# Reshaping a minibinder along the strands of a Maricaulis protein

A glutamate on one of the target's helices lies where charged and aromatic chemistry meet, with arginines and a phenylalanine from the starting binder gathered around it. The target is a DUF4410 domain-containing protein from Maricaulis, possibly just one domain of it, and the binder is a 64-residue miniprotein. Every structure and outcome here is computed, and no binding was measured.

Target sequence: MLRLMTKTFSLAAAAALSLSAGAALAAEPVSIAPIQIGDALAARADEIGEREFDRLKEILRSDLERELAGHLGENGSVLHVTIIDADPNRPTMAALAARPGLSMESFGIGGASLAAELVSSSGATLQTYSYAWRSHTISNAAYASTWSDARRTFNRFAAEIGDSIDTGIADGS

Starting binder: SNDYGPFIWSPQPLLPGDVDVEVDEDKGIIYIYVSDKLPPGTKFTVRVRNKDNEVVAEIDYEVQ

Predicted starting complex, target first:
Amino acid sequence: MLRLMTKTFSLAAAAALSLSAGAALAAEPVSIAPIQIGDALAARADEIGEREFDRLKEILRSDLERELAGHLGENGSVLHVTIIDADPNRPTMAALAARPGLSMESFGIGGASLAAELVSSSGATLQTYSYAWRSHTISNAAYASTWSDARRTFNRFAAEIGDSIDTGIADGS
Amino acid sequence: SNDYGPFIWSPQPLLPGDVDVEVDEDKGIIYIYVSDKLPPGTKFTVRVRNKDNEVVAEIDYEVQ
């Protein structure tokens, strides 16, 4: 069962919030384990196509490598990343082949749901992360690619993990 | 909903679904749903950004 907690915030936009300074979480190098496809996304293989899963893993790994570039190395902590689910903005090739009524001009709200765990060289969990985002409106088809919204989710996730590791806040002080 | 959704992190192992967050932008309320399976002392942080990538809330929580 879930417990409900509520918090209020200003509707007037940005609040200046401070992140806690953390101990040197990133003292050891970080490597990125092979990215996994979560059960919810894997169950959609017929709709999406397994080639697309490989593409999503490659995009997310590239974003993570960029944001973690100063920390990457062997024999340290390992970042385990899962793509829990992803929604394309346009039909994938598998969907087009399976559904005669779809076309390349079809589109919808896209995004992704992501999780990660940073595990130290001794096997201790240093930090877990999760992020899910989908656009709040259907984008104009003229500028959306198959994974435009999911890639935006990926980019934001990678940036937040990079910030977490840069500041060392993973110790939870 | 908001444009960026909530980002959640914790120094303990959390599974997807252990913490779920909904934002009511009209009322300015963040609903944080916490699994009753999480042991007391479990800590996590929820950060919510708006469409302009500005932090509108950041909440540190410890399971009781």

The binder's first strand pairs with the target around Thr128 to Tyr131, beside the helix that carries that glutamate, Glu160. Its third strand runs along the target's N-terminal segment. Each mutant carries substitutions in the binder and is compared with the parent, the best design up to that point.

## Mutant 1: p.Arg49Glu

Arg49, on the binder's fourth strand, forms a salt bridge with the target's Glu160. With glutamate in its place, predicted affinity falls sharply, and the model finds no reliable binding arrangement. The likely cause is that an attraction between opposite charges has become a repulsion between carboxylates.

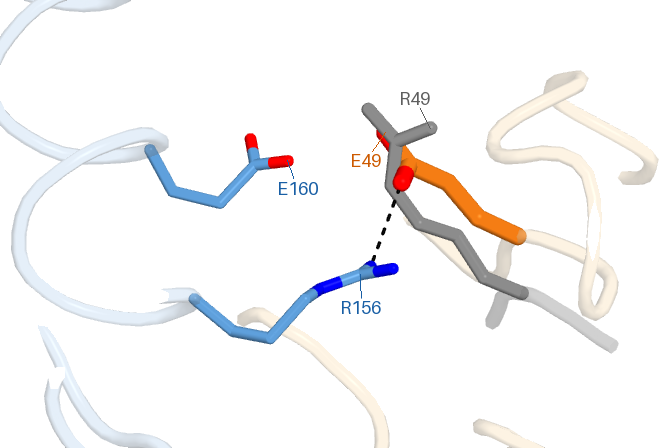
The p.Arg49Glu substitution beside the target's Arg156 and Glu160, with the old side chain gray, the new one orange and target residues blue. Only one of the repeated predictions is pictured each time, with dashes for its possible hydrogen bonds; a bond that most other predictions lack is treated as absent in the text.

## Mutant 2: p.Gly28Tyr and p.Arg47Met

Gly28, on the third strand, shares a backbone hydrogen bond with the target's Phe9, while Arg47, on the fourth, pairs with the target's Glu160. The double mutant scores far below the parent and has no dependable pose. Tyrosine adds bulk where there was no side chain, and methionine cannot form a salt bridge. Either could be responsible.

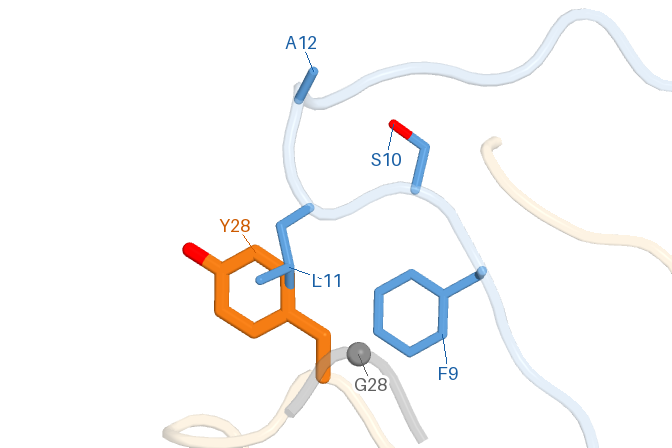
The p.Gly28Tyr substitution, laid onto the parent's pose, near the target's Phe9, Ser10, Leu11 and Ala12.

## Mutant 3: p.Ile32Trp

Ile32 sits in the third strand, its backbone hydrogen-bonded to that of the target's Met5. Tryptophan is predicted to be strongly deleterious, leaving the binder's placement uncertain. Isoleucine's branched side chain suits a strand, and the much larger indole may crowd its neighbours enough to disturb the pairing.

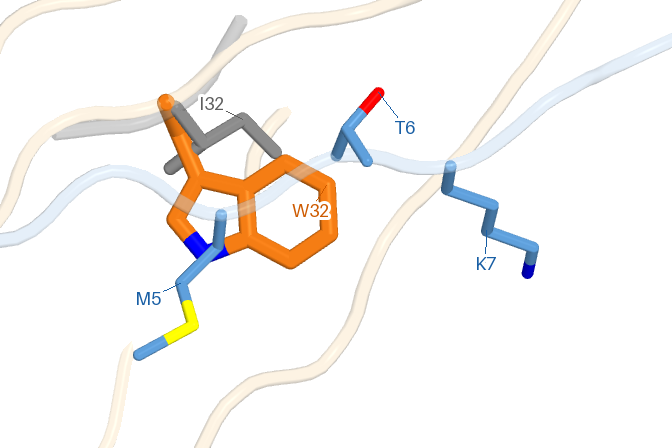
The p.Ile32Trp substitution with the target's Met5, Thr6 and Lys7.

## Mutant 4: p.Phe7Met

Phe7, on the first strand, nestles against the target's Tyr129, Tyr131, Phe157 and Glu160. The methionine version ranks far worse, and no convincing complex emerges. Methionine is hydrophobic too, but its flexible chain probably cannot replace a flat, rigid ring in this largely aromatic patch.

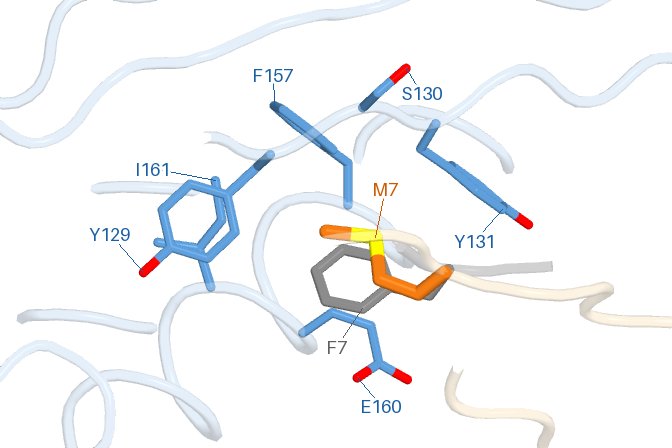
The p.Phe7Met substitution among the target's Tyr129, Tyr131, Phe157 and Glu160.

## Mutant 5: p.Leu14Phe and p.Glu54Tyr

Both positions lie in binder loops: Leu14 grazes the target's Thr128, and Glu54 rests against its Ala14. This mutant underperforms badly in silico, with no trustworthy pose. The added rings may be hard to accommodate, but such modest original contacts do not explain so large a loss.

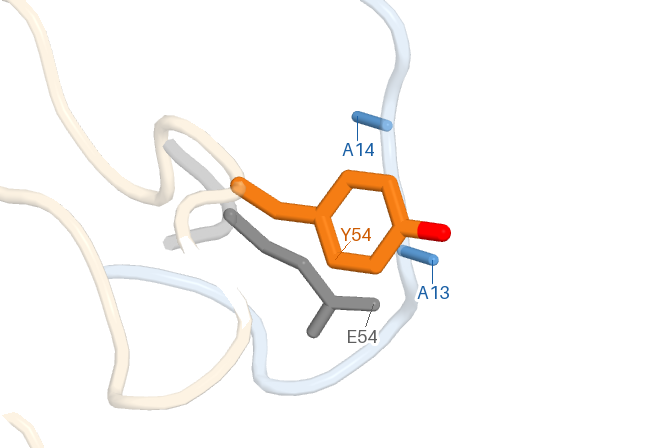
The p.Glu54Tyr substitution near the target's Ala13 and Ala14.

## Mutant 6: p.Phe7Thr and p.Glu54Met

Threonine replaces the ring at the target's aromatic patch, and methionine replaces the glutamate beside its Ala14. Predicted affinity drops steeply, and the model cannot place the binder with confidence. A small, polar threonine would leave much of the patch uncovered, though the change at position 54 may also contribute.

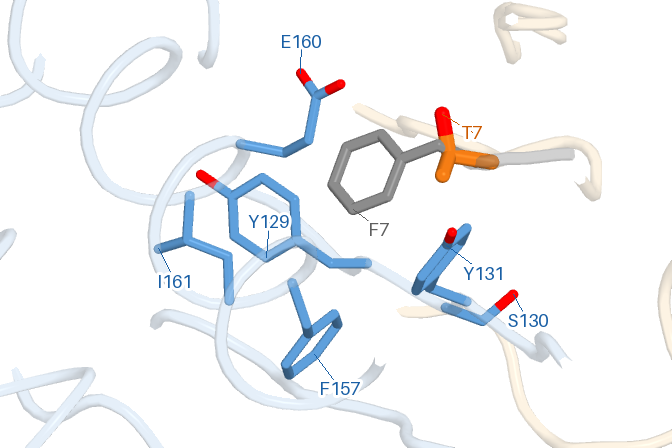
The p.Phe7Thr substitution, laid onto the parent's pose, facing the target's Tyr129, Tyr131, Phe157 and Glu160.

## Mutant 7: p.Phe7Ile and p.Glu25Arg

Here Phe7 gives way to a branched hydrocarbon, and Glu25, a loop residue that only brushes the target's Leu11, reverses its charge. The pair ranks much worse than the parent and yields no settled pose. This fits a need for the ring at position 7, although the arginine's effect cannot be separated out.

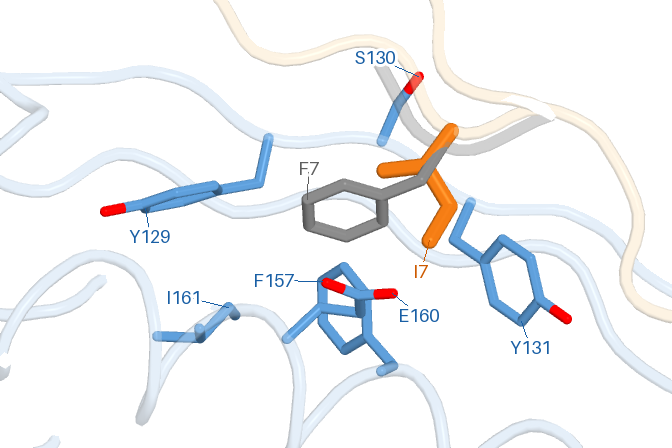
The p.Phe7Ile substitution, laid onto the parent's pose, beside the target's Tyr129, Tyr131, Phe157 and Glu160.

## Mutant 8: p.Tyr61Thr

Tyr61, on the fifth strand, leans on the target's Met5. Threonine is predicted to be roughly neutral and is not carried forward. It still reaches Met5, and the binder's Val34 gains packing against the target's Arg3 and Met5. A smaller, strand-friendly residue seems sufficient here.

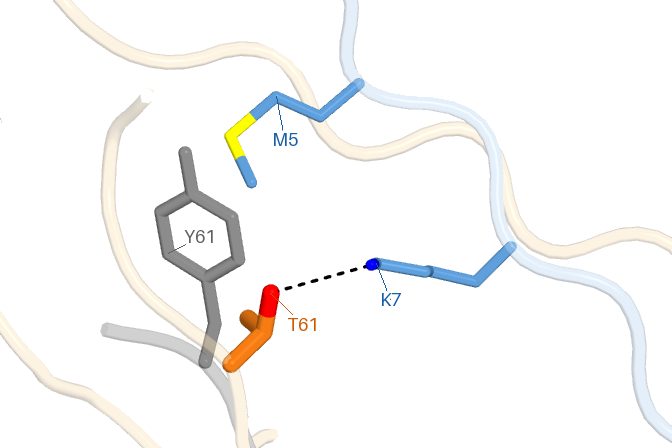
The p.Tyr61Thr substitution with the target's Met5 and Lys7.

## Mutant 9: p.Gly5Asp and p.Phe7Met

Gly5, on the first strand, lightly touches the target's Tyr131 and Trp133, close to where Phe7 meets the aromatic patch. Changing both gives a mutant that scores well below the parent, with no credible binding arrangement. Since p.Phe7Met does this alone, all we learn about the aspartate is that it offers no rescue.

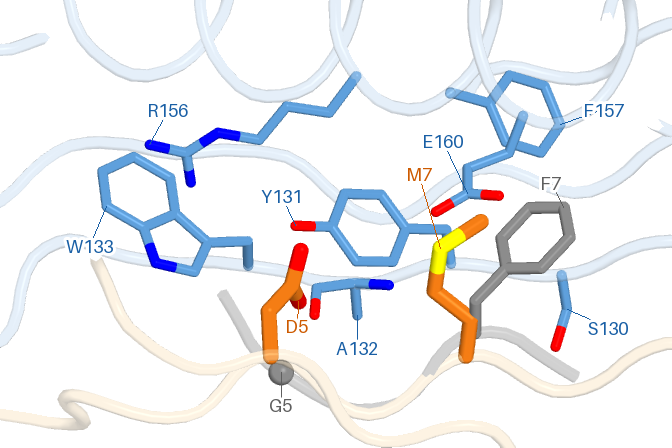
The p.Gly5Asp and p.Phe7Met substitutions, laid onto the parent's pose, near the target's Tyr131, Trp133, Phe157 and Glu160.

## Mutant 10: p.Ser1Asp and p.Trp9Arg

Ser1, at the binder's N-terminus, has no consistent contact with the target, while Trp9, on the first strand, lies against the target's Tyr129. Predicted affinity rises, and this mutant becomes the parent.

Arg9 keeps the contact with Tyr129, and Asp1 just reaches the target's Thr137. The binder's Glu58 loses its packing against the target's Leu17. Arginine can lie along an aromatic ring while bringing positive charge toward an acidic helix, which may help, but neither substitution is tested alone.

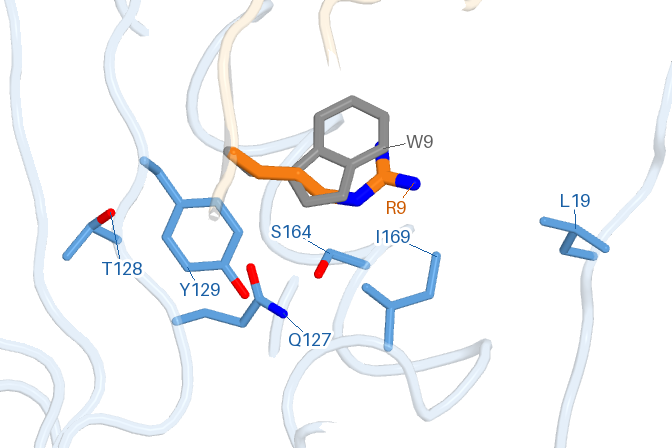
The p.Trp9Arg substitution near the target's Gln127, Thr128, Tyr129 and Ser164.

## Mutant 11: p.Arg47Asn

In this parent, Arg47 forms salt bridges with both Glu160 and Asp163 of the target. Asparagine ranks worse. It makes only glancing contact with Glu160, presumably because it is short and uncharged. The binder's Arg49 picks up a salt bridge to Asp163, which may soften the loss without making up for it.

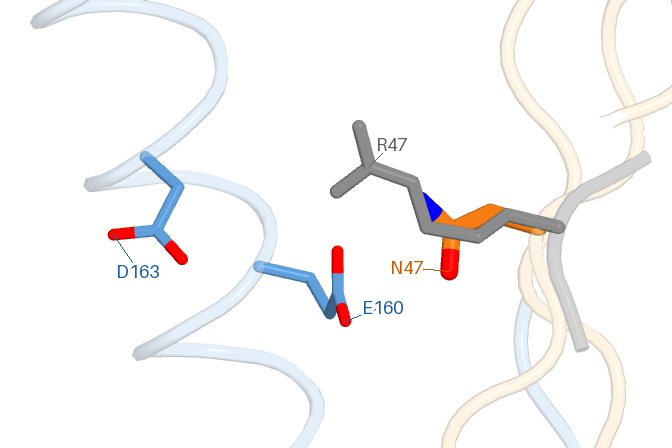
The p.Arg47Asn substitution opposite the target's Glu160 and Asp163.

## Mutant 12: p.Ile29Glu

Ile29, on the third strand, skims the target from Thr6 to Phe9. The glutamate mutant outperforms the parent in silico and takes its place.

Glu29 itself only brushes the target's Lys7, Thr8 and Phe9, and the clearer changes lie elsewhere. The binder's Arg9 gains salt bridges to the target's Glu160 and Asp163, while its Phe7 trades contact with Tyr129 and Phe157 for Arg156. A polar residue may suit this loosely contacting position, but the contacts do not show how it causes the distant shifts.

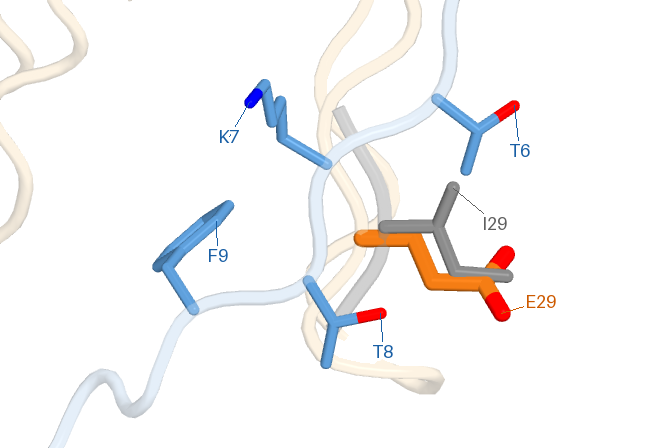
The p.Ile29Glu substitution alongside the target's Thr6, Lys7, Thr8 and Phe9.

## Mutant 13: p.Ser10Tyr

Ser10, on the first strand, hydrogen-bonds through backbone atoms with the target around Gln127 and Thr128. Tyrosine is predicted to be highly deleterious, and the complex loses any well-defined pose. The strands approach closely here, so there may be little room for a large ring.

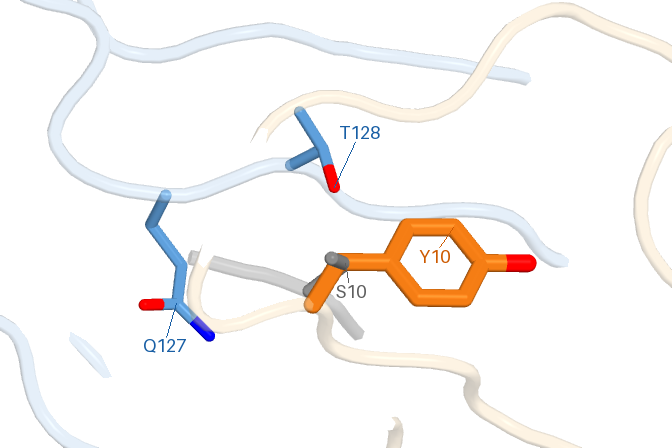
The p.Ser10Tyr substitution next to the target's Gln127 and Thr128.

## Mutant 14: p.Ile8Phe

Ile8 belongs to the same strand and pairs its backbone with that of the target's Ser130. With phenylalanine, the design scores far below the parent. The backbone hydrogen bond survives, so the contacts leave the result unexplained. One possibility is that the ring fits the binder's own packing less well than isoleucine.

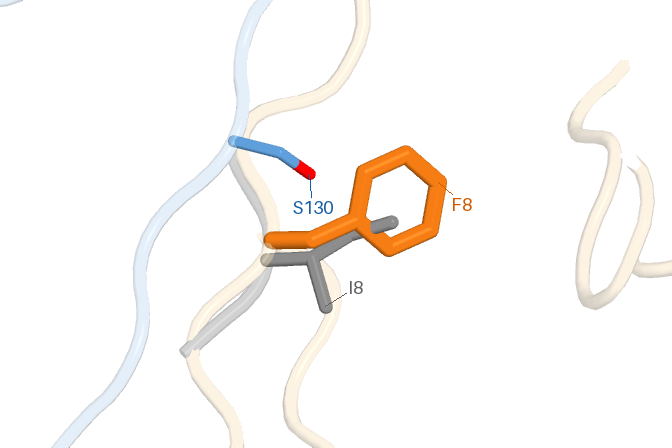
The p.Ile8Phe substitution across from the target's Ser130.

## Mutant 15: p.Asn2Asp

Asn2, in the binder's N-terminal loop, makes no lasting contact with the target. Exchanging its amide for a carboxylate is predicted to be beneficial, and the mutant becomes the new parent.

Asp2 settles against the target's Trp133 and His136 and forms hydrogen bonds to Ser135 and the backbone of His136. A carboxylate is a strong acceptor for hydroxyl and backbone NH groups, which probably lets it fasten a loose terminus to this target loop.

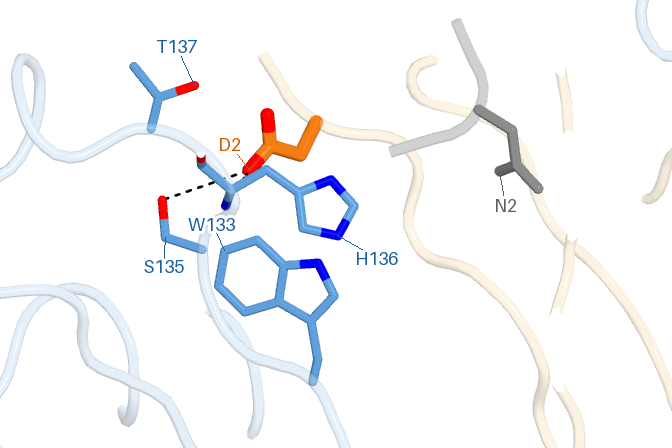
The p.Asn2Asp substitution, with the old binder laid onto the new pose, beside the target's Trp133, Ser135, His136 and Thr137.

## Mutant 16: p.Asp3Ala

Next along the loop, Asp3 makes a hydrogen bond involving the backbone with the target's Trp133. On changing it to alanine, predicted affinity falls a long way.

Ala3 instead lies against the target's Leu11, and the binder's Asp2 loses its packing on Trp133 and its hydrogen bonds to Ser135 and His136. Elsewhere, the binder's Asp36 gains a hydrogen bond to the backbone of the target's Met1, and its Arg47 gains packing against Glu160, but these do not compensate. Asp3 appears to hold the terminus where its neighbour can engage.

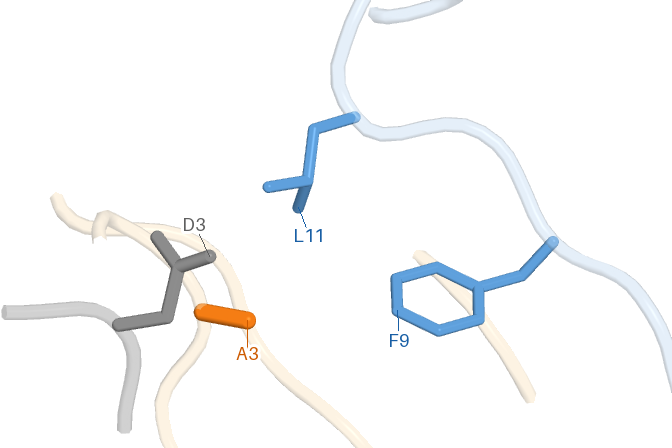
The p.Asp3Ala substitution with the target's Phe9 and Leu11.

## Mutant 17: p.Asp18Asn and p.Glu29Gln

Asp18, in a loop, grazes the target's Leu2, and Glu29 now has only a slight contact with its Phe9. Converting both acids to amides gives a design that ranks better, and both substitutions are kept.

Asn18 still just touches Leu2, Gln29 brushes the target's Lys7 and Thr8, and the binder's Pro16 gains contact with the target's Ser130. Shedding negative charge may help against a partly acidic site, though these light contacts identify neither a cause nor the substitution responsible. Position 29 apparently need not be charged.

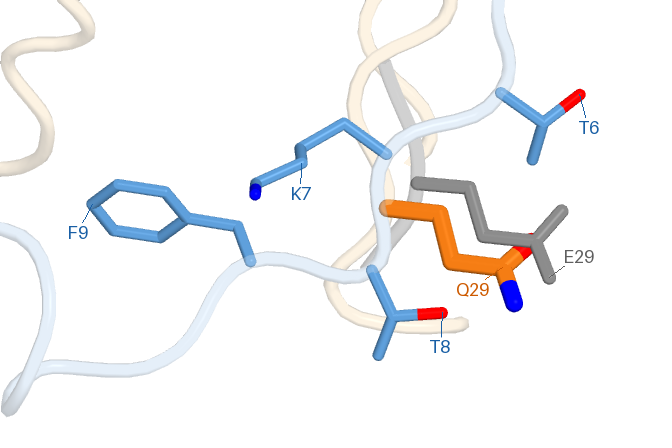
The p.Glu29Gln substitution near the target's Thr6, Lys7, Thr8 and Phe9.

## The resulting design

Mutant 17 is the best design overall. It ranks far better than the starting binder, and its interface is predicted with confidence. Relative to the start, it carries p.Ser1Asp, p.Asn2Asp, p.Trp9Arg, p.Asp18Asn and p.Ile29Gln.

Final binder: DDDYGPFIRSPQPLLPGNVDVEVDEDKGQIYIYVSDKLPPGTKFTVRVRNKDNEVVAEIDYEVQ

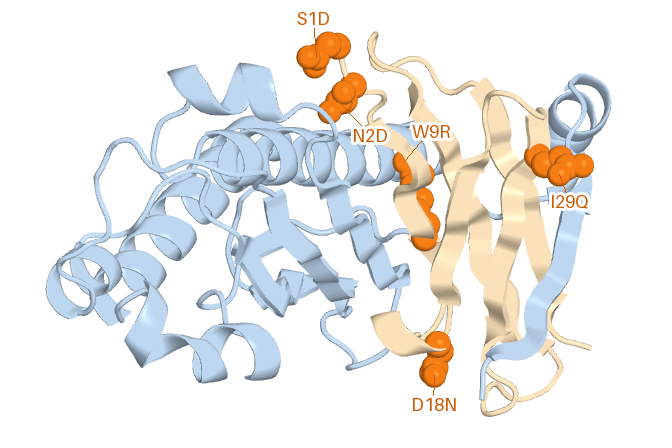
The whole final complex, with the target pale blue, the binder pale orange and the side chains that differ from the start shown as orange spheres.

## What this target wants

The predictions favor a binder that pairs backbone to backbone along both stretches of the target. Binder Ile8 and Ser10 meet the target's Ser130 and Thr128, while Ile30, Ile32 and Val34 meet its Lys7, Met5 and Arg3. The models prefer isoleucine at binder positions 8 and 32 and a small serine at 10, and large aromatics are best avoided at all three.

Binder position 7 is where a ring is favored, with phenylalanine ending up against the target's Tyr131, Arg156 and Glu160. Beside it, the target's Glu160 and Asp163 call for long, positive side chains, supplied by binder Arg9, Arg47 and Arg49. An acid at 49 or a short, neutral residue at 47 lowers predicted affinity.

At the binder's N-terminus, the predictions favor aspartates at positions 2 and 3 to engage the target from Trp133 to Thr137, and disfavor trimming position 3 to alanine. At the margins, binder position 29 fares better in the models with a polar side chain than with isoleucine, and position 61 accepts either tyrosine or threonine.